# Fitting an antibody to a bacterial regulatory protein

A surface that mixes lysines and arginines with hydrophobic side chains and polar backbone poses a chemical problem: covering the greasy parts also strips water from their charged neighbors. Our target, a regulatory protein from Enterobacterales, presents such a site.

Target sequence: METIRKILTRQEVKNILRIKADSSLQDMINAGKFPKGFKIGLRRVGWYEDEVLAWLKEREEEARGTAA

Starting antibody Fv: VH: QVQLVQSGAEVKKPGASVKVSCKASGYNFTDHDMHWVRQAPGQGLEWMGWIDPYNGDTNYAQKVQGRVTMTADTSTSTAYMDLRSLRSDDTAVYYCARFSIDGSFDVWGQGTTVTVSS VL: DIVMTQTPLSLSVTPGQPASISCKSSQSVVEPHGVNLLYWYLQKPGQPPQLLIYEASNRASGVPDRFSGSGSGTDFTLKISRVEAEDVGIYYCMQEFSDSGTFGQGTKVEIK

Computed backbone of the complex, before any changes:
């Protein structure tokens, strides 16, 4: 059984992170606080969903003091 | 607010070069690729290429490959399109357009008319 | 390059009537997760183009709901349910699947 990894758009990432402004997400990326993403086709940026969700889980663990 | 302001109209003779500027404001210039699109009189839109202002990478449409150079000056937040060996069929309005990460041209310059005539 | 073919190239529409524009690509513009990298732009008289529809069927912010996009793969349609005077202009489809984006020829919409 093979699973295709879901690629998220910038808007989908903003929805998951509850960020309304494009500049807010870009500020996080530039500060090294969120993964940069990768280019697709005519320079569209995408992120693997599983990596975005893993990033969120890591932040949740740090907030609860459970991160190593 | 995000804004792209282009340089003024140009009249050139065949064989000359033209350099169009596109000054960005209201956002971090290196965060978005800049694209150039032209439109000949009475014709449709033609994509010409892009520049990534962060690292200077470019990609050009095959039709203009070898005659165009796109550059970016991060100190002035200005993109440039230099088209050489001009021909009469290069007569067009030239637009710069900011590329959103989502894959749309979300902000456009006002256009720069370039007329190539003998 | 991916060739984008629009039909018709010109429409003359009575106000309040529907309009439909076809865009066909020479090859599929669907990325591996099923997203159609197909975009619609409107260029009103004397203005630069503006985004109407992204990813085949999603309206951009501020675009009235009388505009709808549909289609998949190589065949796409833009519909205007009731054409209004402010809808006059040239409509372009564009593919952004390949490394070299390409526009359709444009469809001029005018009021008769």

Binder residues are marked HC (heavy chain) or LC (light chain), and all others belong to the target. Numbering is sequential along each chain, with no antibody scheme applied. Every structure and effect here comes from computed models and their comparison, not from measurement. Each trial is judged against the parent, the best design so far.

## The heavy-chain loops and the target's Asn30 helix

Trial 1. Assuming the binder acquires HC Tyr54 to His, HC Phe99 to Trp and HC Phe105 to Asp, the complex is predicted to be more stable. The starting design has no reliably modelled binding position to compare with. Now HC His54 hydrogen-bonds to target Asn30, HC Trp99 lies against Leu42 and Arg43, and HC Asp105 makes no lasting contact. The credit cannot be divided, and all three mutations go forward.

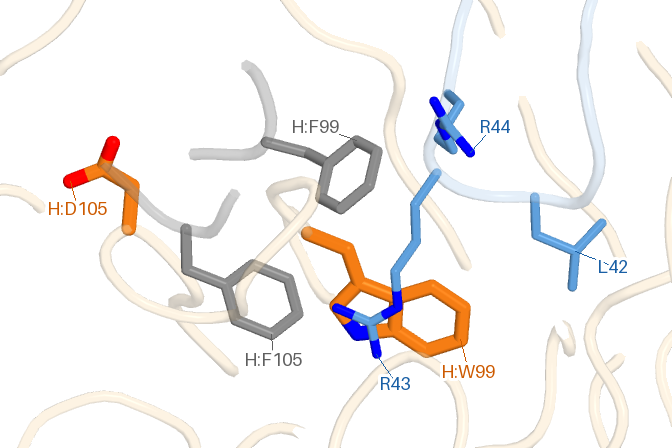
HC Phe99 to Trp and HC Phe105 to Asp, with old side chains gray, new ones orange, and target Leu42, Arg43 and Arg44 blue. Each close-up shows one of several predicted models, with close polar atoms joined by dashes; the text counts only contacts that most of the models share.

Trial 2. Carrying HC His54 to Asp and HC Trp99 to Phe, the antibody is expected to bind about as well as the parent. HC Asp54 exchanges target Asn30 for a salt bridge to Lys36, while HC Asp57 loses its own bridge to that lysine. The smaller HC Phe99 keeps Arg43 but misses Leu42, and HC Asp52 picks up Lys39. Gains and losses apparently cancel, and the parent stays.

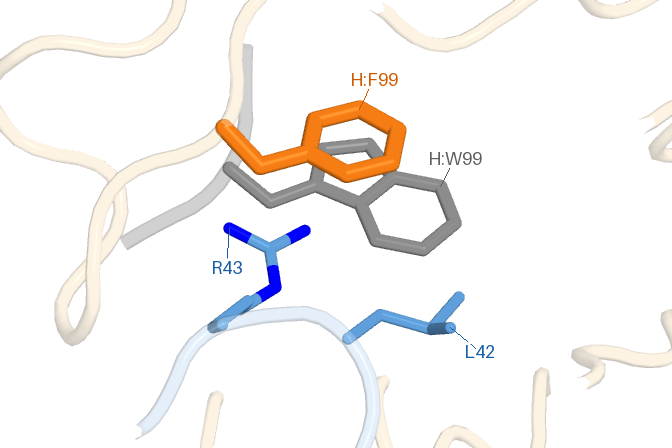
HC Trp99 to Phe beside target Leu42 and Arg43.

Trial 3. Following HC Asp31 to Tyr and LC His33 to Leu, predicted affinity increases relative to the parent. HC Asp31 touches only target Gln26, whereas tyrosine spreads across Ser23, Gln26 and Asn30 and hydrogen-bonds to Asp27. Either residue at LC position 33 meets Ile7. Replacing an acid near Asp27 with a broad ring plausibly helps, although that change is not isolated. Both mutations are kept.

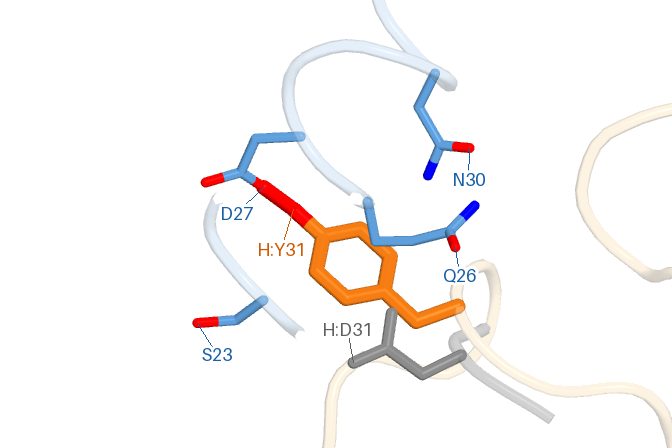
HC Asp31 to Tyr with target Ser23, Gln26, Asp27 and Asn30.

Trial 4. If the binder acquires HC His54 to Tyr and LC Ser98 to Gly, the modelled complex is less stable. Tyrosine keeps the contact with target Asn30 and adds a bond to its backbone, while glycine, like serine, only grazes Gly41 and Leu42. These contacts do not explain the decline. Neither mutation is retained.

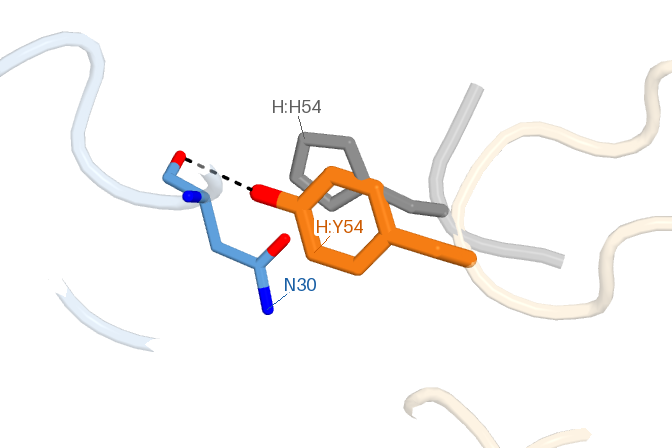
HC His54 to Tyr next to target Asn30.

## CDR-L3 and the backbone around target Leu42

Trial 5. With LC Leu33 to His and LC Glu96 to Asp, the antibody is predicted to bind much like the parent. The restored histidine adds target Thr9 and a hydrogen bond to the Ile7 backbone. The shorter acid preserves the Leu42 backbone bond and the Arg43 salt bridge, but LC Val35 leaves Arg44. The parent is unchanged.

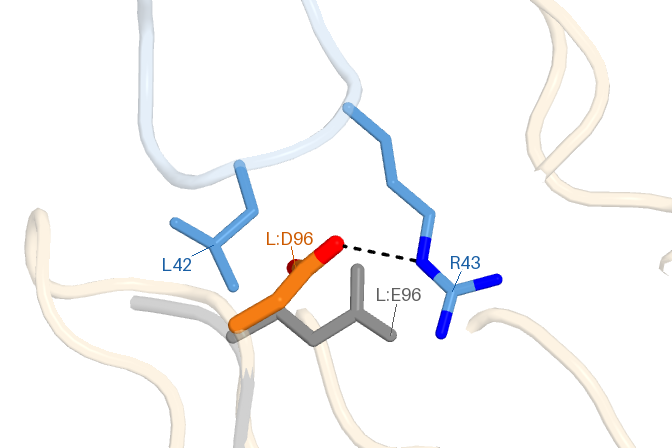
LC Glu96 to Asp with target Leu42 and Arg43.

Trial 6. After LC Leu33 to His, LC Glu96 to Asp and LC Ser98 to Gly, computed affinity rises above the parent's. Where serine only brushes the target, LC Gly98 makes main-chain hydrogen bonds with Ile40, Gly41 and Leu42. LC Asp96 adds bonds to the Leu42 and Arg43 backbone, and LC His33 again bonds to Ile7.

Only the glycine distinguishes this trial from trial 5. Lacking a side chain, it may let the two backbones approach closely. The benefit seems to depend on context, since glycine forms no such bonds in trial 4. All three mutations enter the parent.

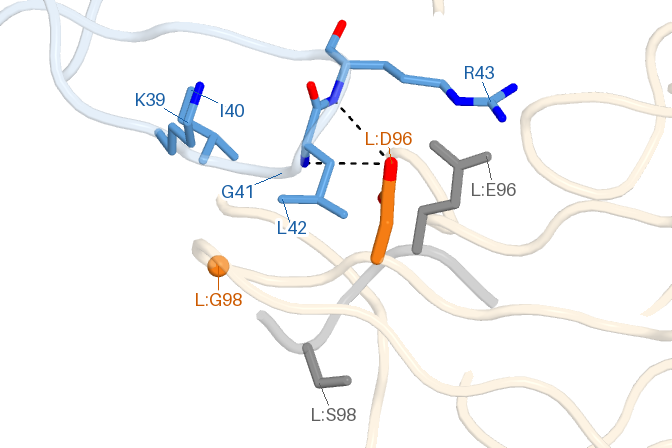
LC Glu96 to Asp and LC Ser98 to Gly along target Lys39 through Arg43.

Trial 7. Assuming HC Ser100 to Lys and LC Phe97 to Leu are introduced, the complex is expected to be more stable. Before and after, the HC position only skims target Arg43, and the LC position Ile40 and Gly41. Elsewhere HC Tyr31 settles against Asp27 and LC Gly98 loses its bond to Leu42. The contacts offer no clear cause, so the effect may be indirect. Both mutations go forward.

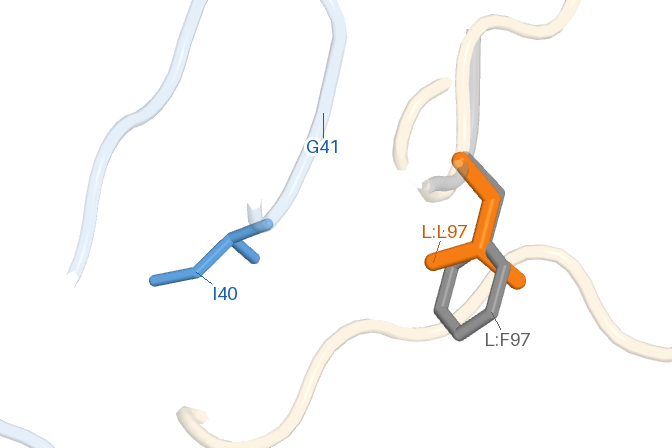
LC Phe97 to Leu near target Ile40 and Gly41.

Trial 8. Carrying HC Trp50 to Leu, LC Pro32 to Leu and LC Asp96 to Gly, the antibody is predicted to bind far more weakly than the parent. The leucines still touch target Lys39 and Ile7, respectively. LC Gly96 keeps only its main-chain bond to Leu42, losing the Arg43 salt bridge and the other backbone bonds. The missing carboxylate is a likely contributor, and the set is dropped.

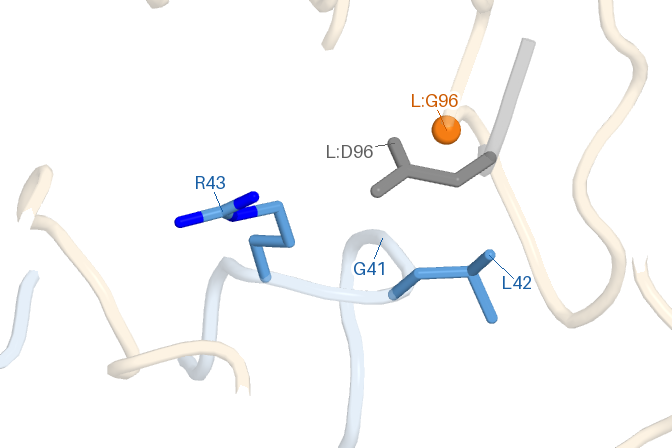
LC Asp96 to Gly with target Gly41, Leu42 and Arg43.

## Around target Lys39 and Arg44

Trial 9. Following HC Asp33 to Ile and LC Ser100 to Pro, predicted affinity falls sharply. Isoleucine cannot replace the aspartate's salt bridge to target Lys39, and HC Asp102 also loses its bridge to Arg10. Proline gives up only a faint Leu42 contact, though its rigid ring might distort CDR-L3. Either mutation could be responsible, and neither is kept.

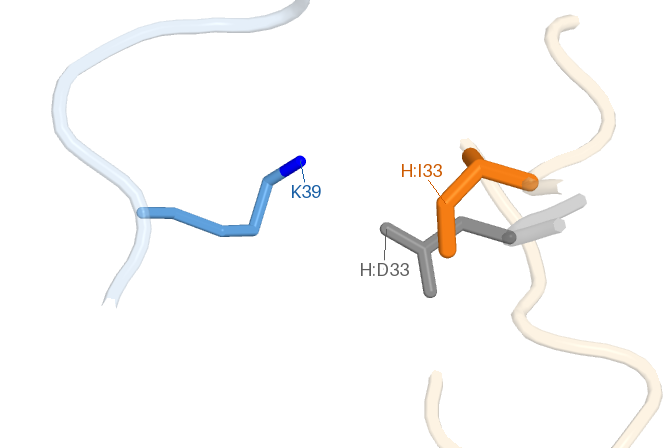
HC Asp33 to Ile beside target Lys39.

Trial 10. Should the binder acquire HC His54 to Thr, LC Glu31 to Gln and LC Leu37 to Glu, the modelled complex becomes much less stable. Threonine largely lets go of target Asn30, and neutral glutamine bonds to the Ile40 backbone but loses Arg44. LC Glu37 and HC Asp102 now pair with that arginine, which suggests that new salt bridges need not repay the loss of existing contacts. The parent stands.

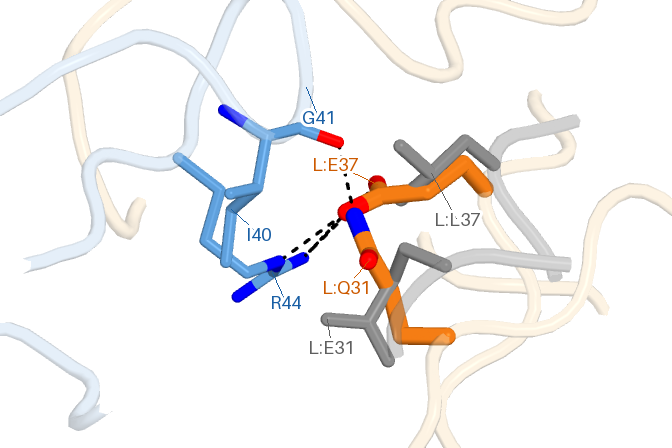
LC Glu31 to Gln and LC Leu37 to Glu with target Ile40, Gly41 and Arg44.

Trial 11. Bearing HC Trp99 to Tyr, LC Leu37 to Phe and LC Glu55 to Ser, the antibody is expected to be a weaker binder than the parent. Tyrosine still covers target Leu42 and Arg43, and phenylalanine extends from Arg44 to Ile40 and Gly41. However, serine forfeits the Arg44 salt bridge and HC Ile101 leaves Arg10. The wider packing apparently fails to compensate, and the mutations are discarded.

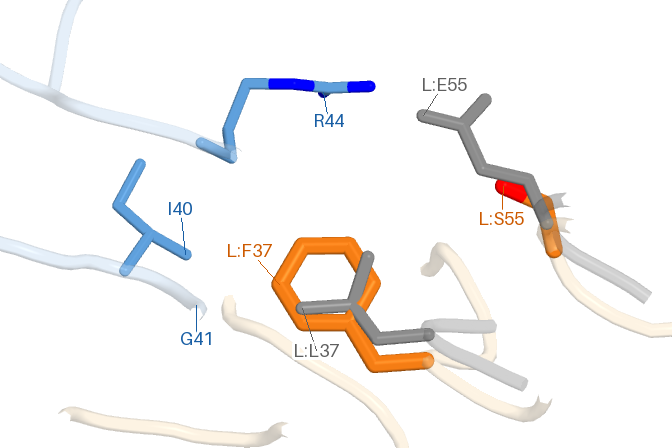
LC Leu37 to Phe and LC Glu55 to Ser with target Ile40, Gly41 and Arg44.

## CDR-L1 and the target's Ile7 and Ile40

Trial 12. After LC His33 to Val, LC Leu97 to Tyr and LC Gly98 to Leu, computed affinity drops far below the parent's. Valine's side chain cannot hydrogen-bond to the target Ile7 backbone and scarcely reaches Ile7 or Thr9. LC Tyr97 remains peripheral. LC Leu98 keeps the main-chain bond to Ile40, although a side chain here may strain the loop. None is adopted.

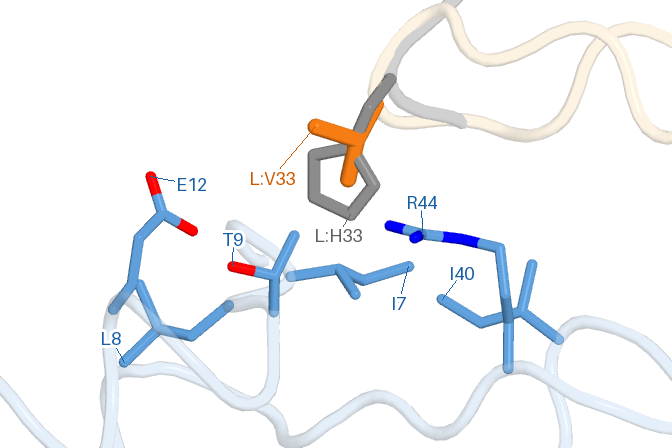
LC His33 to Val among target residues including Ile7, Thr9 and Glu12.

Trial 13. Assuming the binder takes on HC His54 to Asp, HC Asp102 to Thr and LC Glu31 to Asp, the complex is predicted to be less stable. HC Asp54 still touches target Asn30 but no longer bonds to it. Threonine loses both the Arg10 salt bridge and the main-chain bond to Arg43. LC Asp31 pairs with Arg44 but lacks glutamate's packing against it and Ile40, so conserving charge does not conserve every contact. The parent remains.

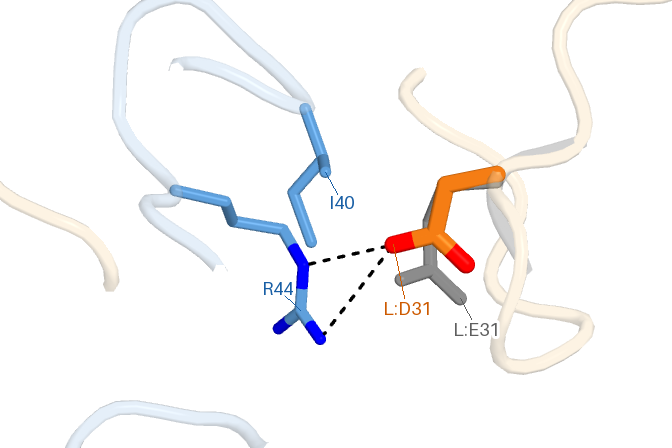
LC Glu31 to Asp beside target Ile40 and Arg44.

Trial 14. Carrying LC His33 to Lys and LC Leu97 to Asn, the antibody is modelled as a much weaker binder. Lysine keeps the bond to the target Ile7 backbone and gains a salt bridge to Glu12, yet it no longer rests against Ile7. Asparagine loses leucine's faint contacts, and HC Ile101 parts from Arg10. A flexible chain may be a poor substitute for the ring, or the asparagine may unsettle its loop. Both are rejected.

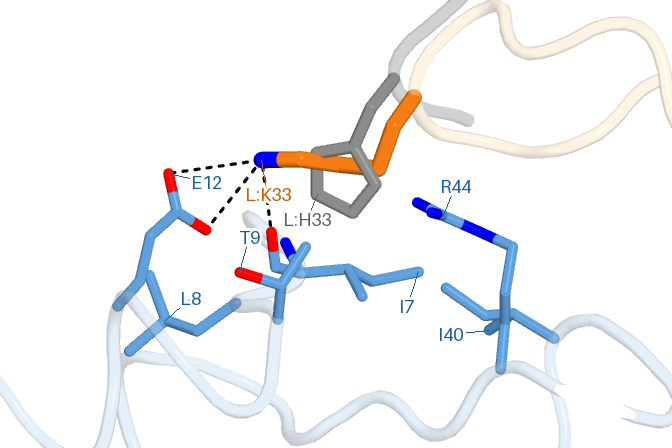
LC His33 to Lys among target residues including Ile7, Thr9 and Glu12.

Trial 15. Following HC Thr30 to Asn, LC Glu31 to Gln and LC His33 to Glu, expected affinity decreases. The HC mutation loses a hydrogen bond to target Asn30, and LC Gln31 keeps Ile40 but gives up Arg44. LC Glu33 still touches Ile7 but loses Thr9 and the backbone bond, presumably because a carboxylate has no hydrogen to donate. Each mutation removes something, and the parent is retained.

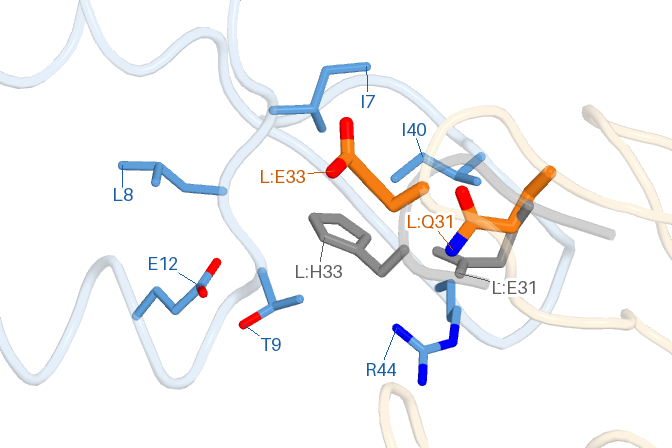
LC His33 to Glu and LC Glu31 to Gln with target residues including Ile7, Thr9, Ile40 and Arg44.

## CDR-H1 and CDR-H3, facing target Asp27 and Arg10

Trial 16. If the binder acquires HC Tyr31 to Thr, LC Glu31 to Tyr and LC Leu97 to Ile, the computed complex is far less stable. Threonine only grazes target Gln26, abandoning Ser23 and Asp27. LC Tyr31 lies against Ile7 and Ile40 but cannot form the Arg44 salt bridge, while LC Ile97 stays marginal. The losses on both chains probably contribute, and nothing goes forward.

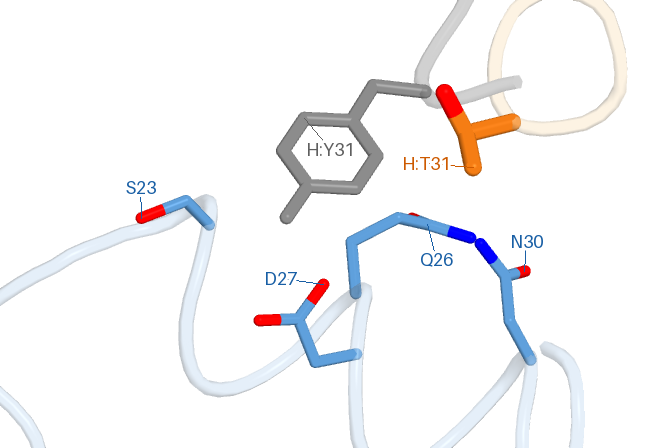
HC Tyr31 to Thr with target Ser23, Gln26, Asp27 and Asn30.

Trial 17. With HC Trp99 to Met, HC Ile101 to Glu and LC Glu55 to Leu, the antibody is predicted to bind much more weakly than the parent. HC Glu101 gains a salt bridge to target Arg10 and a bond to the Val45 backbone, but HC Asp102 loses its own Arg10 bridge, as though the acids compete. Methionine misses Leu42, and leucine cannot pair with Arg44. The set is discarded.

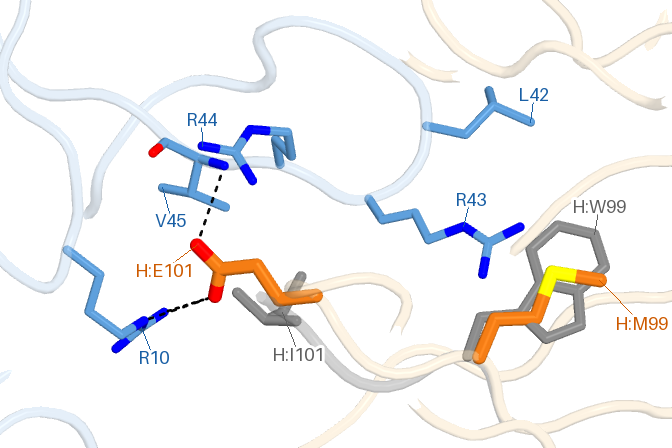
HC Ile101 to Glu and HC Trp99 to Met with target Arg10 and Leu42 through Val45.

Trial 18. After HC Tyr31 to Ser, HC Asn55 to Gln and HC Asp102 to Met, predicted affinity decreases steeply. Serine loses the ring's spread over the target helix and its bond to Asp27. Methionine surrenders the Arg10 salt bridge and the Arg43 backbone bond, while HC position 55 hardly meets Lys36 in either form. The first two losses are the likelier causes, and the parent stays.

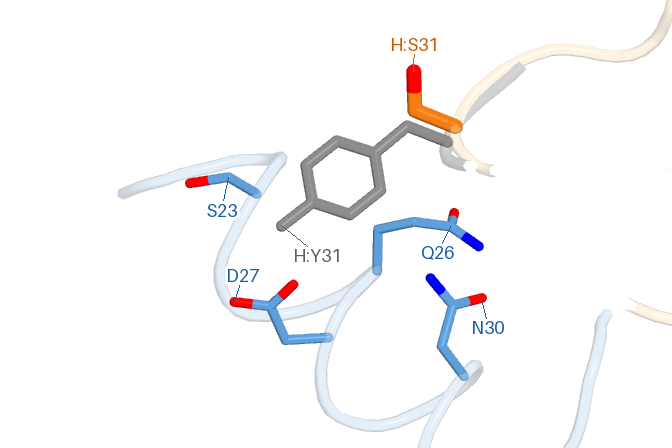
HC Tyr31 to Ser with target Ser23, Gln26, Asp27 and Asn30.

## The interface as a whole

The best design is the one from trial 7, which has a confidently modelled interface and is predicted to bind far better than the start. It carries HC Tyr31, HC His54, HC Trp99, HC Lys100, HC Asp105, LC Asp96, LC Leu97 and LC Gly98, with the original LC His33 restored.

Final sequence: VH: QVQLVQSGAEVKKPGASVKVSCKASGYNFTYHDMHWVRQAPGQGLEWMGWIDPHNGDTNYAQKVQGRVTMTADTSTSTAYMDLRSLRSDDTAVYYCARWKIDGSDDVWGQGTTVTVSS VL: DIVMTQTPLSLSVTPGQPASISCKSSQSVVEPHGVNLLYWYLQKPGQPPQLLIYEASNRASGVPDRFSGSGSGTDFTLKISRVEAEDVGIYYCMQDLGDSGTFGQGTKVEIK

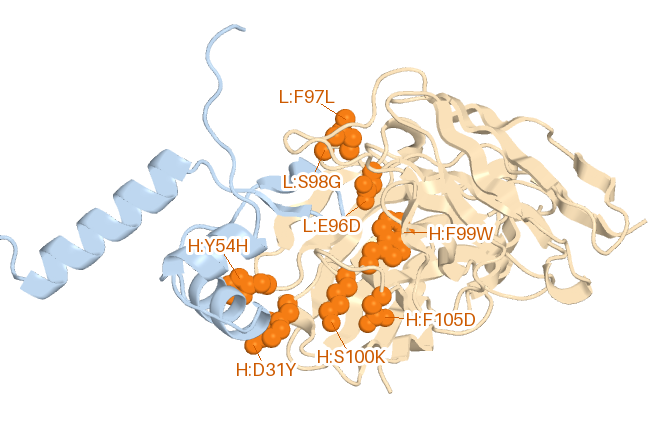
The whole final complex, with the target pale blue, the binder pale orange and side chains that differ from the start as orange spheres.

Because the mutations come in groups, preferences at single positions are mostly inferences. The predictions favor well-placed acids opposite the target's basic residues: HC Asp33 for Lys39, HC Asp102 for Arg10, LC Asp96 for Arg43, and LC Glu31 and LC Glu55 for Arg44. HC Asp52 and HC Asp57 also pair with Lys36, and HC Asp106 with Arg43, though these are never varied.

Between the charges, the favored design places rings: HC Tyr31 along the target helix, HC His54 at Asn30, HC Trp99 over Leu42 and Arg43, and LC His33 at Ile7 and Thr9. Glycine at LC position 98, alongside LC Asp96, appears to let CDR-L3 bond closely with the target backbone.

The predictions generally disfavor designs that neutralize the paired acids, shrink HC Tyr31, or trade established packing and hydrogen bonds for a new salt bridge.